Edits to a nanobody against Pseudomonas elongation factor Tu

Target, Pseudomonas elongation factor Tu (possibly a single domain): MMIIALLLDGTPRNGVERGQVLAKPGTINAYSRFEAQIYLIPHEEGGRLSPIHEGWKSQFFFRTLDVTGTCELSSRVQMVEPGQHATVTVTLIAPIAMQPELRFAIREAGRTVGAGVVTRPLS

Starting nanobody, numbered sequentially like the target: QVQLQESGGGLVQAGGSLRLSCAASGNTDSDFDIGWYRQAPGKEREFVAAIVLYDSTNYADSVKGRFTISRDNAKNTVYLQMNSLKPEDTAVYYCASEFKRYWGQGTQVTVSS

Structure prediction before any mutation:
């Protein structure tokens, strides 16, 4: 079982960023903010009817957990249409153990409307 | 990169069944997504069914209740079980992965009356 609670209170933070496990090689760190490449499923394939905009909130499903998160789009991007890929920054309401290449689903009301891959954990 | 190989197509009488297979190789993470699409002569390629991360599935309305998509991750293979086939299901069936970035060469399904 993945022990996600390792990042709760009582964990030393001296010289180690929050969400890191002592900076040991091969350890998995928890992050609440990350860059990702996402894809929105077209409506005809079971996805959203409408585009997403800056500040879009959704459920990000990692392994066994849905976590609410908010998407930031690039300042040059006003919206992402269903059927498009996009690079976004996601901020989750709770940290999740992750590393680059971790895949996730994007869900609304239990329905998968998109998918993505973590490209760069941030904080 | 991903290589996709369809198999299981053929000639079948209306009301019959076929099972298509899509075997993935190369960078072989077929548990992300595999979709089935079909194209009849003179028509645009259309969505049939997909299985995406964590086994979430979706079906086109025209095939719901008749077709079932499933996967065997140990074999990197996705199956499309097609039951109660109709002449309008006649098409070349393609599998695709990485959200339609990679495509197989297709397998012909012909449903005769």
């Amino acid at each position: 079982m993945m022990i996600i609670a390792l990042l709760l209170d009582g964990t030393p933070r001296n010289g180690v960023e929050r969400g890191q496990v002592l900076a040991k090689p091969g350890t998995i760190n928890a992050y609440s903010r990350f860059e990702a490449q996402i894809y929105l499923i077209p409506h005809e394939e079971g996805g959203r009817l409408s585009p997403i905009h800056e500040g879009w909130k959704s459920q990000f499903f990692f392994r066994t957990l849905d976590v609410t998160g908010t998407c930031e789009l690039s300042s040059r991007v006003q919206m992402v249409e269903p059927g498009q890929h996009a690079t976004v920054t996601v901020t989750l309401i709770a940290p999740i153990a992750m590393q680059p290449e971790l895949r996730f689903a994007i869900r609304e009301a239990g329905r998968t409307v998109g998918a993505g891959v973590v490209t760069r954990p941030l904080s | 990169q991903v290589q996709l190989q369809e198999s299981g197509g053929g000639l079948v009488q209306a009301g019959g069944s076929l099972r298509l297979s899509c075997a993935a190789s190369g960078n072989t993470d077929s548990d992300f997504d595999i979709g089935w699409y079909r194209q009849a002569p003179g028509k645009e390629r259309e969505f049939v069914a997909a299985i995406v991360l964590y086994d979430s599935t979706n079906y086109a309305d025209s095939v719901k209740g008749r077709f079932t998509i499933s996967r065997d991750n140990a074999k990197n293979t996705v199956y499309l079980q097609m039951n109660s086939l109709k002449p309008e299901d006649t098409a070349v069936y393609y599998c695709a992965s990485e959200f339609k970035r990679y495509w197989g060469q297709g397998t012909q399904v012909t449903v005769s009356s």

All structures were predicted, and all outcomes were computed from their interfaces rather than measured.

1. Editing aspartate 29 to serine, aspartate 31 to leucine and serine 56 to asparagine boosted predicted affinity over the starting design. Both CDR1 aspartates gave up salt bridges to target Arg103, which Leu31 only grazed. In CDR2, Asn56 packed and hydrogen-bonded against target Thr112, where serine had hardly reached. The binder shifted, adding contacts from Phe32, Tyr54 and Phe99 to target Gly116, Phe62 and Ile41, respectively. The three edits, whose contributions could not be separated, formed the new baseline.

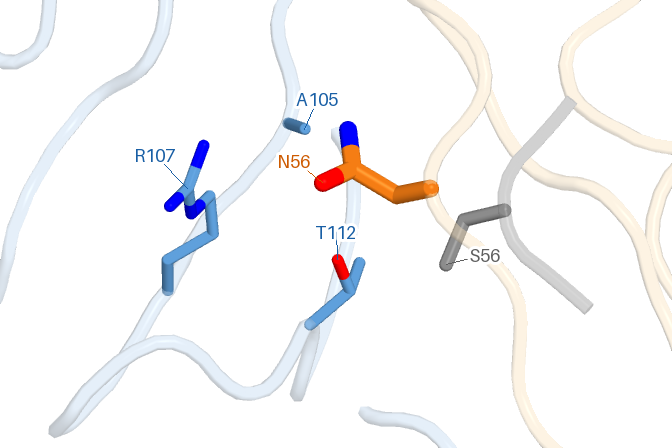
Serine 56 to asparagine near target Ala105, Arg107 and Thr112, with the old side chain gray, the new one orange and target residues blue. Dashes in these pictures mark polar contacts in a single prediction; the discussion ignores those that don't recur across predictions.

2. Serine 30 to aspartate, tyrosine 54 to tryptophan and phenylalanine 99 to proline were predicted to impair binding severely. Position 30 lost its backbone hydrogen bond to target Arg103. Trp54 reached target Asp9 and Gly10 but left Phe62, while Pro99 in CDR3 traded target Ile41 and Ala115 for His85. The pose moved, and binder Lys100 lost its salt bridge to target Glu45. The baseline was kept.

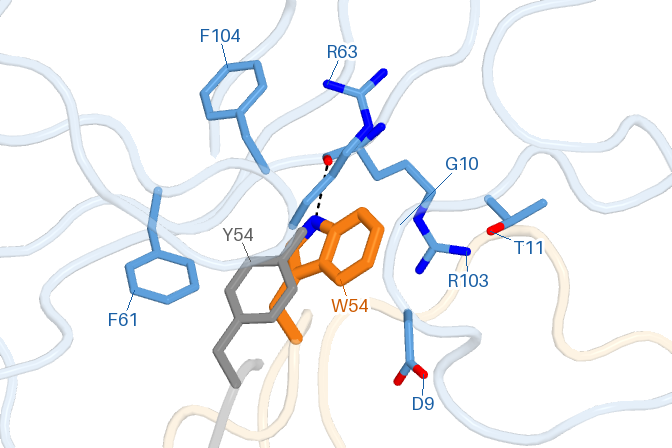
Tyrosine 54 to tryptophan, with target Asp9, Gly10, Phe61, Arg63 and Arg103.

3. What serine 30 to histidine, phenylalanine 32 to tyrosine and tyrosine 54 to leucine produced was much weaker predicted binding. In a shifted pose, His30 lacked the bond to target Arg103, and Tyr32 lost target Ala115 and Gly116. Leu54 made no steady contact where tyrosine had lain against target Phe61, Phe62 and Arg63. All three edits were dropped.

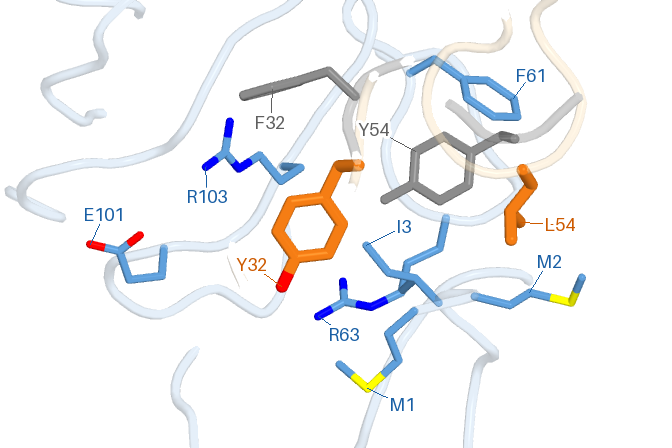
Tyrosine 54 to leucine and phenylalanine 32 to tyrosine, with target Phe61, Arg63, Glu101 and Arg103.

4. After phenylalanine 32 to leucine, the binder was predicted to bind more loosely. Leucine still met target Arg103 but not Ala115 or Gly116, and binder Phe99 lost target Ile41. The smaller side chain apparently could not cover the same stretch of target strand, and Phe32 stayed.

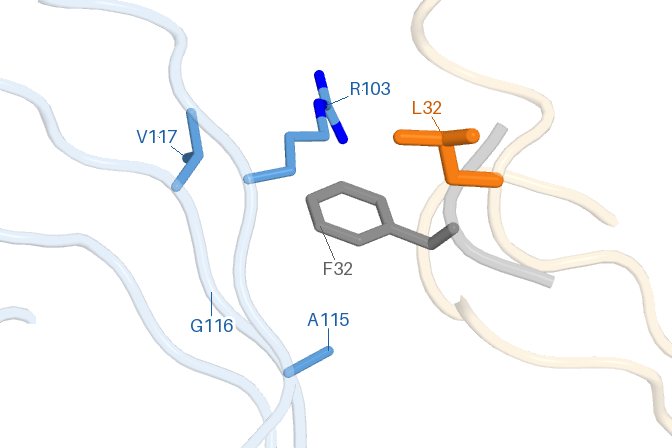
Phenylalanine 32 to leucine, with target Arg103, Ala115, Gly116 and Val117.

5. The variant combining serine 30 to histidine, glutamate 98 to tyrosine and phenylalanine 99 to tryptophan was predicted to reduce affinity sharply. Tyr98 exchanged a salt bridge with target Arg103 for contacts with Tyr39 and Glu45. Trp99 spread onto target Gln37, Ile38, His85, Gly116 and Val117 but left Ile41 and Ala115. The binder moved, and His30 made no steady contact. Despite the wider CDR3 footprint, the baseline stood.

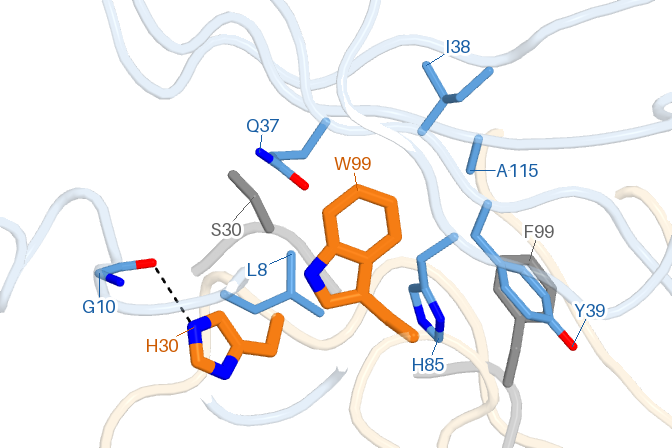
Phenylalanine 99 to tryptophan and serine 30 to histidine, with the old binder laid onto the new pose near target Gln37, Ile38, Tyr39 and His85.

6. For lysine 100 to arginine, the predicted result was far worse. Arginine preserved the salt bridge to target Glu45 and added a hydrogen bond to Tyr39. Elsewhere, binder Phe32 lost target Ala115, and binder Asn58 lost its bond to the Glu45 backbone. These small changes did not readily explain so large a penalty. Lysine was retained.

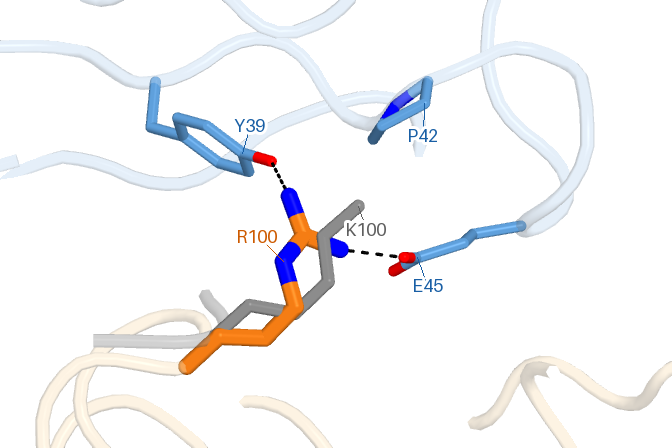
Lysine 100 to arginine, with target Tyr39, Pro42 and Glu45.

7. Threonine 28 to isoleucine boosted computed affinity. Neither residue steadily touched the target, so the effect was presumably indirect, perhaps through the shape of CDR1. Binder Tyr54 gained packing against target Arg103, and binder Lys100 against Glu45. Binder Asn56 switched its hydrogen bond from target Thr112 to Arg107. Ile28 joined the baseline.

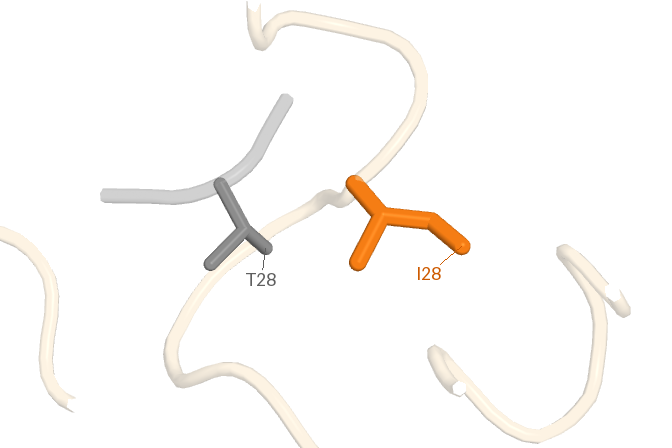
Threonine 28 to isoleucine, with the old binder laid onto the new pose and no target residue close enough to draw.

8. Phenylalanine 32 to tyrosine, tyrosine 54 to aspartate and tyrosine 102 to aspartate were expected to impair binding greatly. The complex could not be modelled with confidence, so the new contacts were unknown. Binder Tyr102 had made no steady contact, but the other two edits altered rings that had rested on target Arg103 and the surfaces around it. None was carried forward.

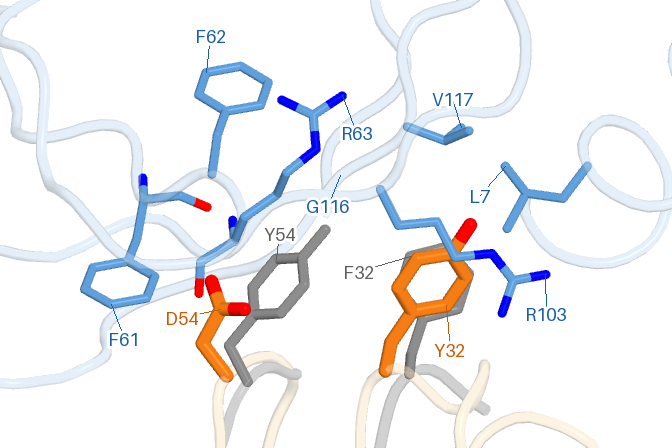
Phenylalanine 32 to tyrosine and tyrosine 54 to aspartate, laid onto the earlier design's pose near target Phe61, Phe62, Arg63, Arg103 and Gly116.

9. Serine 30 to alanine produced much weaker modelled binding. The backbone hydrogen bond to target Arg103 disappeared, as it had with aspartate and histidine. The pose shifted, and binder Phe32, Val52 and Tyr54 lost packing against target Gly116, Thr112 and Arg103, respectively. Because alanine has the same backbone, the serine hydroxyl may have been holding the loop in position. Ser30 remained.

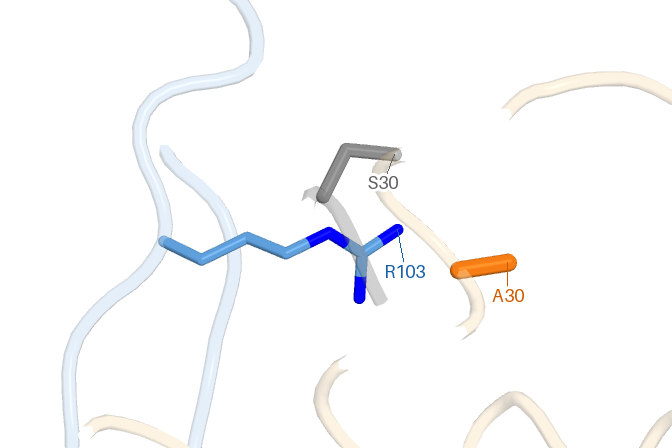
Serine 30 to alanine near target Arg103, with the old binder laid onto the new pose.

10. After leucine 53 to phenylalanine, the binder was expected to bind more loosely. This CDR2 position kept target Arg103 but lost Phe104, and binder Phe99 and Lys100 lost packing against target Ile41 and Glu45. The ring was plausibly too bulky to sit close to the target strand. The edit was discarded.

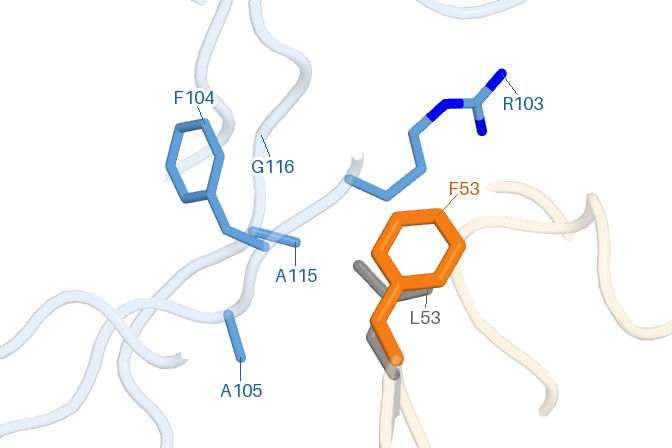
Leucine 53 to phenylalanine, with target Arg103, Phe104 and Ala105.

11. The leucine 31 to histidine variant was a strongly affinity-reducing change in the predictions. Leucine had only brushed target Arg103, and histidine made no steady contact. Binder Ser30, however, lost its bond to Arg103, and binder Phe32 left both Arg103 and Gly116. This suggested that Leu31, which was kept, helped to position its neighbors.

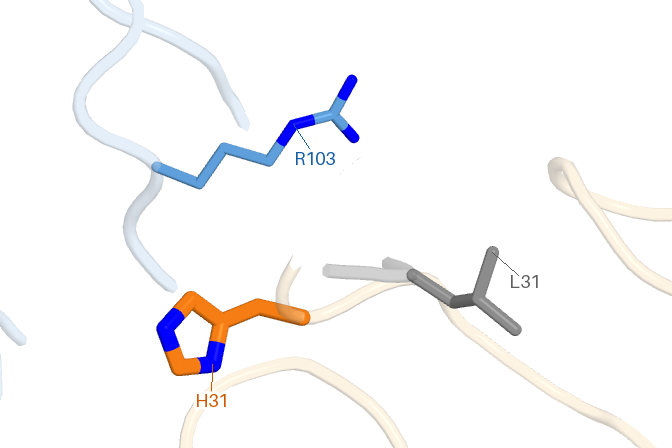
Leucine 31 to histidine, with target Arg103.

12. In a word, the predicted effect of leucine 53 to isoleucine, lysine 100 to arginine and tyrosine 102 to aspartate was neutral. Ile53 added target Ala105 to Arg103 and Phe104. Arg100 kept the salt bridge to target Glu45 without lysine's packing, and position 102 still made no steady contact. A gain at 53 may have offset the cost of arginine seen in step 6, although this was not isolated. The baseline was unchanged.

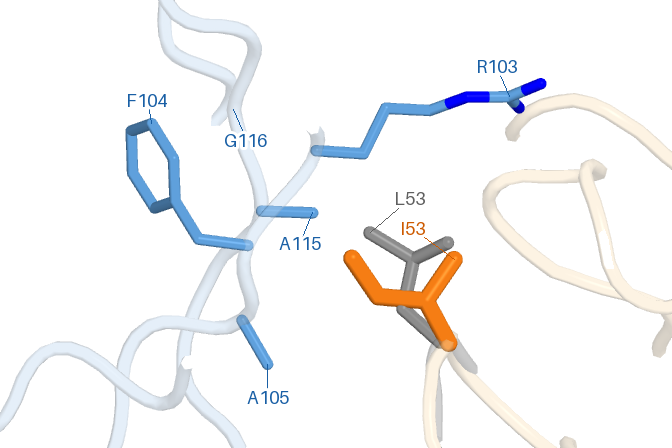
Leucine 53 to isoleucine, with target Arg103, Phe104 and Ala105.

13. Leucine 31 to isoleucine severely compromised predicted affinity. The faint contact with target Arg103 vanished, and binder Phe32, Val52 and Leu53 lost target Gly116, Thr112 and Phe104, respectively. Isoleucine is similarly hydrophobic but branches nearer the backbone, so leucine's particular shape seemed to matter to the loop. Leucine stayed.

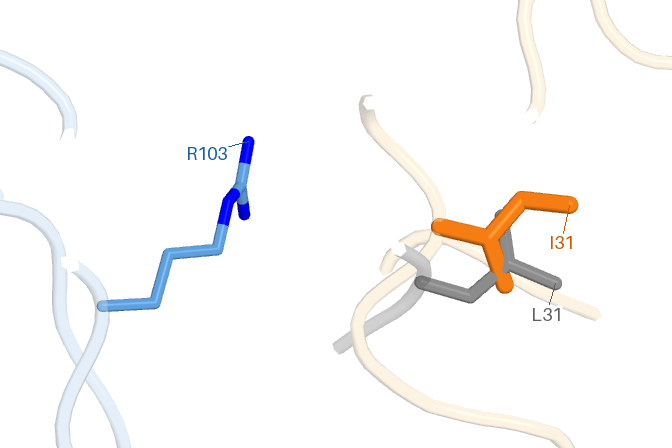
Leucine 31 to isoleucine, with target Arg103.

14. Lysine 100 to glycine impaired modelled binding. Removing the side chain removed both the salt bridge and the packing with target Glu45, which plausibly accounted for the loss. The penalty was smaller than arginine's in step 6, so charge alone did not explain the preference at this position. Lys100 was kept.

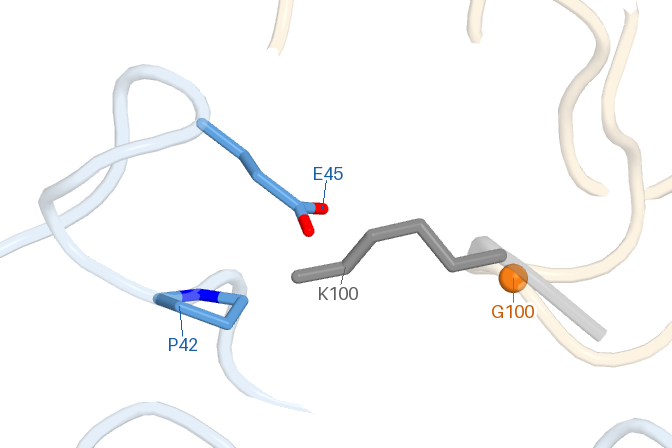
Lysine 100 to glycine, with target Pro42 and Glu45.

15. What phenylalanine 32 to tyrosine produced on its own was far weaker computed binding. The ring stayed on target Arg103 but lost Gly116, suggesting that the added hydroxyl fitted poorly against that strand. This edit could therefore have contributed to the losses in steps 3 and 8. It was not adopted.

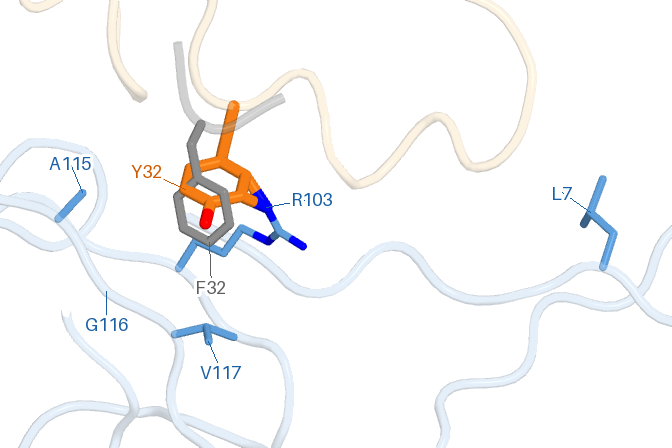
Phenylalanine 32 to tyrosine, with target Arg103, Ala115, Gly116 and Val117.

16. After leucine 53 to valine, the binder was predicted to bind more tightly. Valine kept target Arg103 and Phe104 and added Ala105, although binder Lys100 lost its packing against target Glu45. Isoleucine had also reached Ala105 while phenylalanine had not, so a compact side chain branched near the backbone appeared to suit this strand. Val53 entered the baseline.

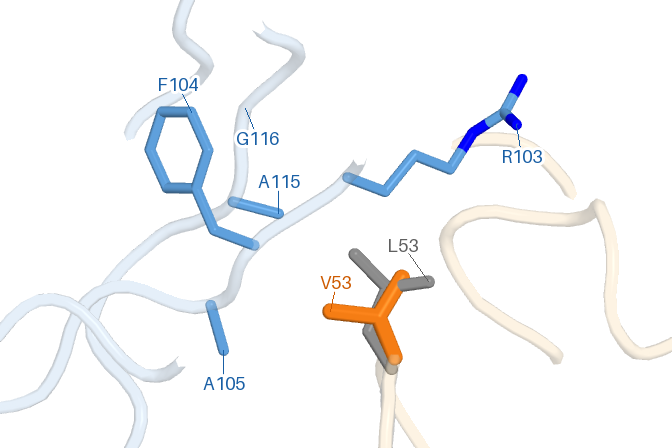
Leucine 53 to valine, with target Arg103, Phe104 and Ala105.

17. The variant with phenylalanine 32 to tyrosine, valine 53 to isoleucine and tyrosine 54 to phenylalanine was predicted to lower affinity greatly. Tyr32 lost target Gly116 and Val117, and Ile53 lost Phe104. Phe54, lacking a hydroxyl, lost the hydrogen bond to the target Arg103 backbone and traded packing on Phe62 and Arg103 for Phe104 and Ala105. Since Tyr32 alone had been costly, the other edits could not be judged separately. The baseline stood.

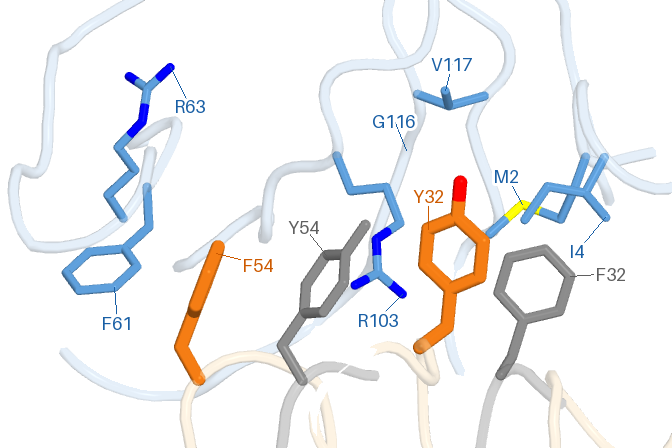
Tyrosine 54 to phenylalanine and phenylalanine 32 to tyrosine, with target Phe61, Arg63, Arg103, Gly116 and Val117.

18. For phenylalanine 99 to valine, the computed outcome was much worse. Valine met target Tyr39 but not Ala115. Binder Leu31 gained a backbone hydrogen bond to target Arg103, but binder Phe32 lost Arg103 and Val117, and binder Val52 lost Thr112. Valine seemed too small to span Tyr39 and Ala115, and Phe99 was retained.

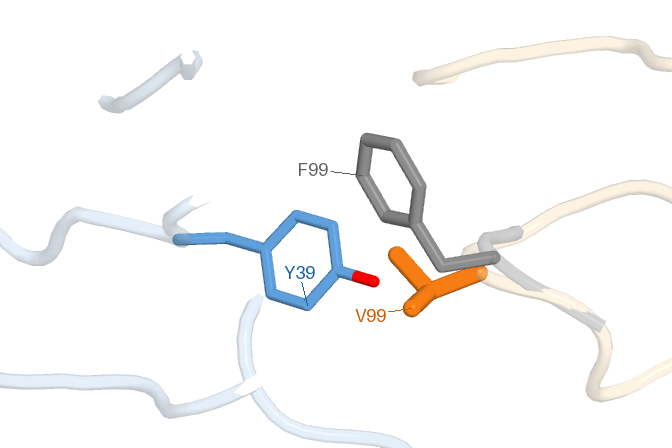
Phenylalanine 99 to valine near target Tyr39, with the old binder laid onto the new pose.

The best design was the baseline from step 16, carrying Ile28, Ser29, Leu31, Val53 and Asn56. Its interface was modelled confidently, and its predicted binding was far better than that of the starting nanobody.

Final sequence: QVQLQESGGGLVQAGGSLRLSCAASGNISSLFDIGWYRQAPGKEREFVAAIVVYDNTNYADSVKGRFTISRDNAKNTVYLQMNSLKPEDTAVYYCASEFKRYWGQGTQVTVSS

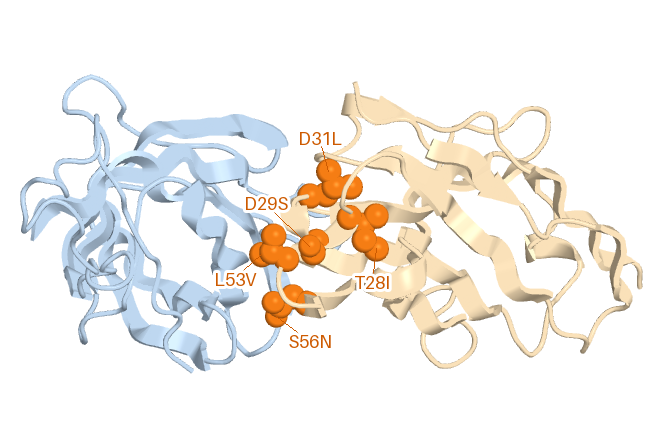
The whole final complex, with the target pale blue, the binder pale orange and side chains that differ from the start shown as orange spheres.

Overall, the predictions favored close packing around target Arg103 and the neighboring strands, and the original CDR1 salt bridges proved dispensable. The preferred binder residues were an unsubstituted phenyl ring at 32 against target Arg103, Gly116 and Val117, a compact valine at 53 along Arg103 to Ala105, and phenylalanine at 99 across Tyr39 and Ala115. Binder Tyr54 covered target Phe61 to Arg63 and bonded to the Arg103 backbone, while polar Asn56 bonded to target Arg107, although neither position was edited alone. Target Glu45 was best met by binder Lys100, supported by the untested Tyr37, Phe47 and Asn58.

The predictions also favored Ile28, Ser30 and Leu31, probably for shaping CDR1. They argued against replacing Ser30 or Leu31, adding a hydroxyl at 32, placing a ring at 53, shrinking the side chains at 32 or 99, and assuming that arginine could stand in for lysine at 100.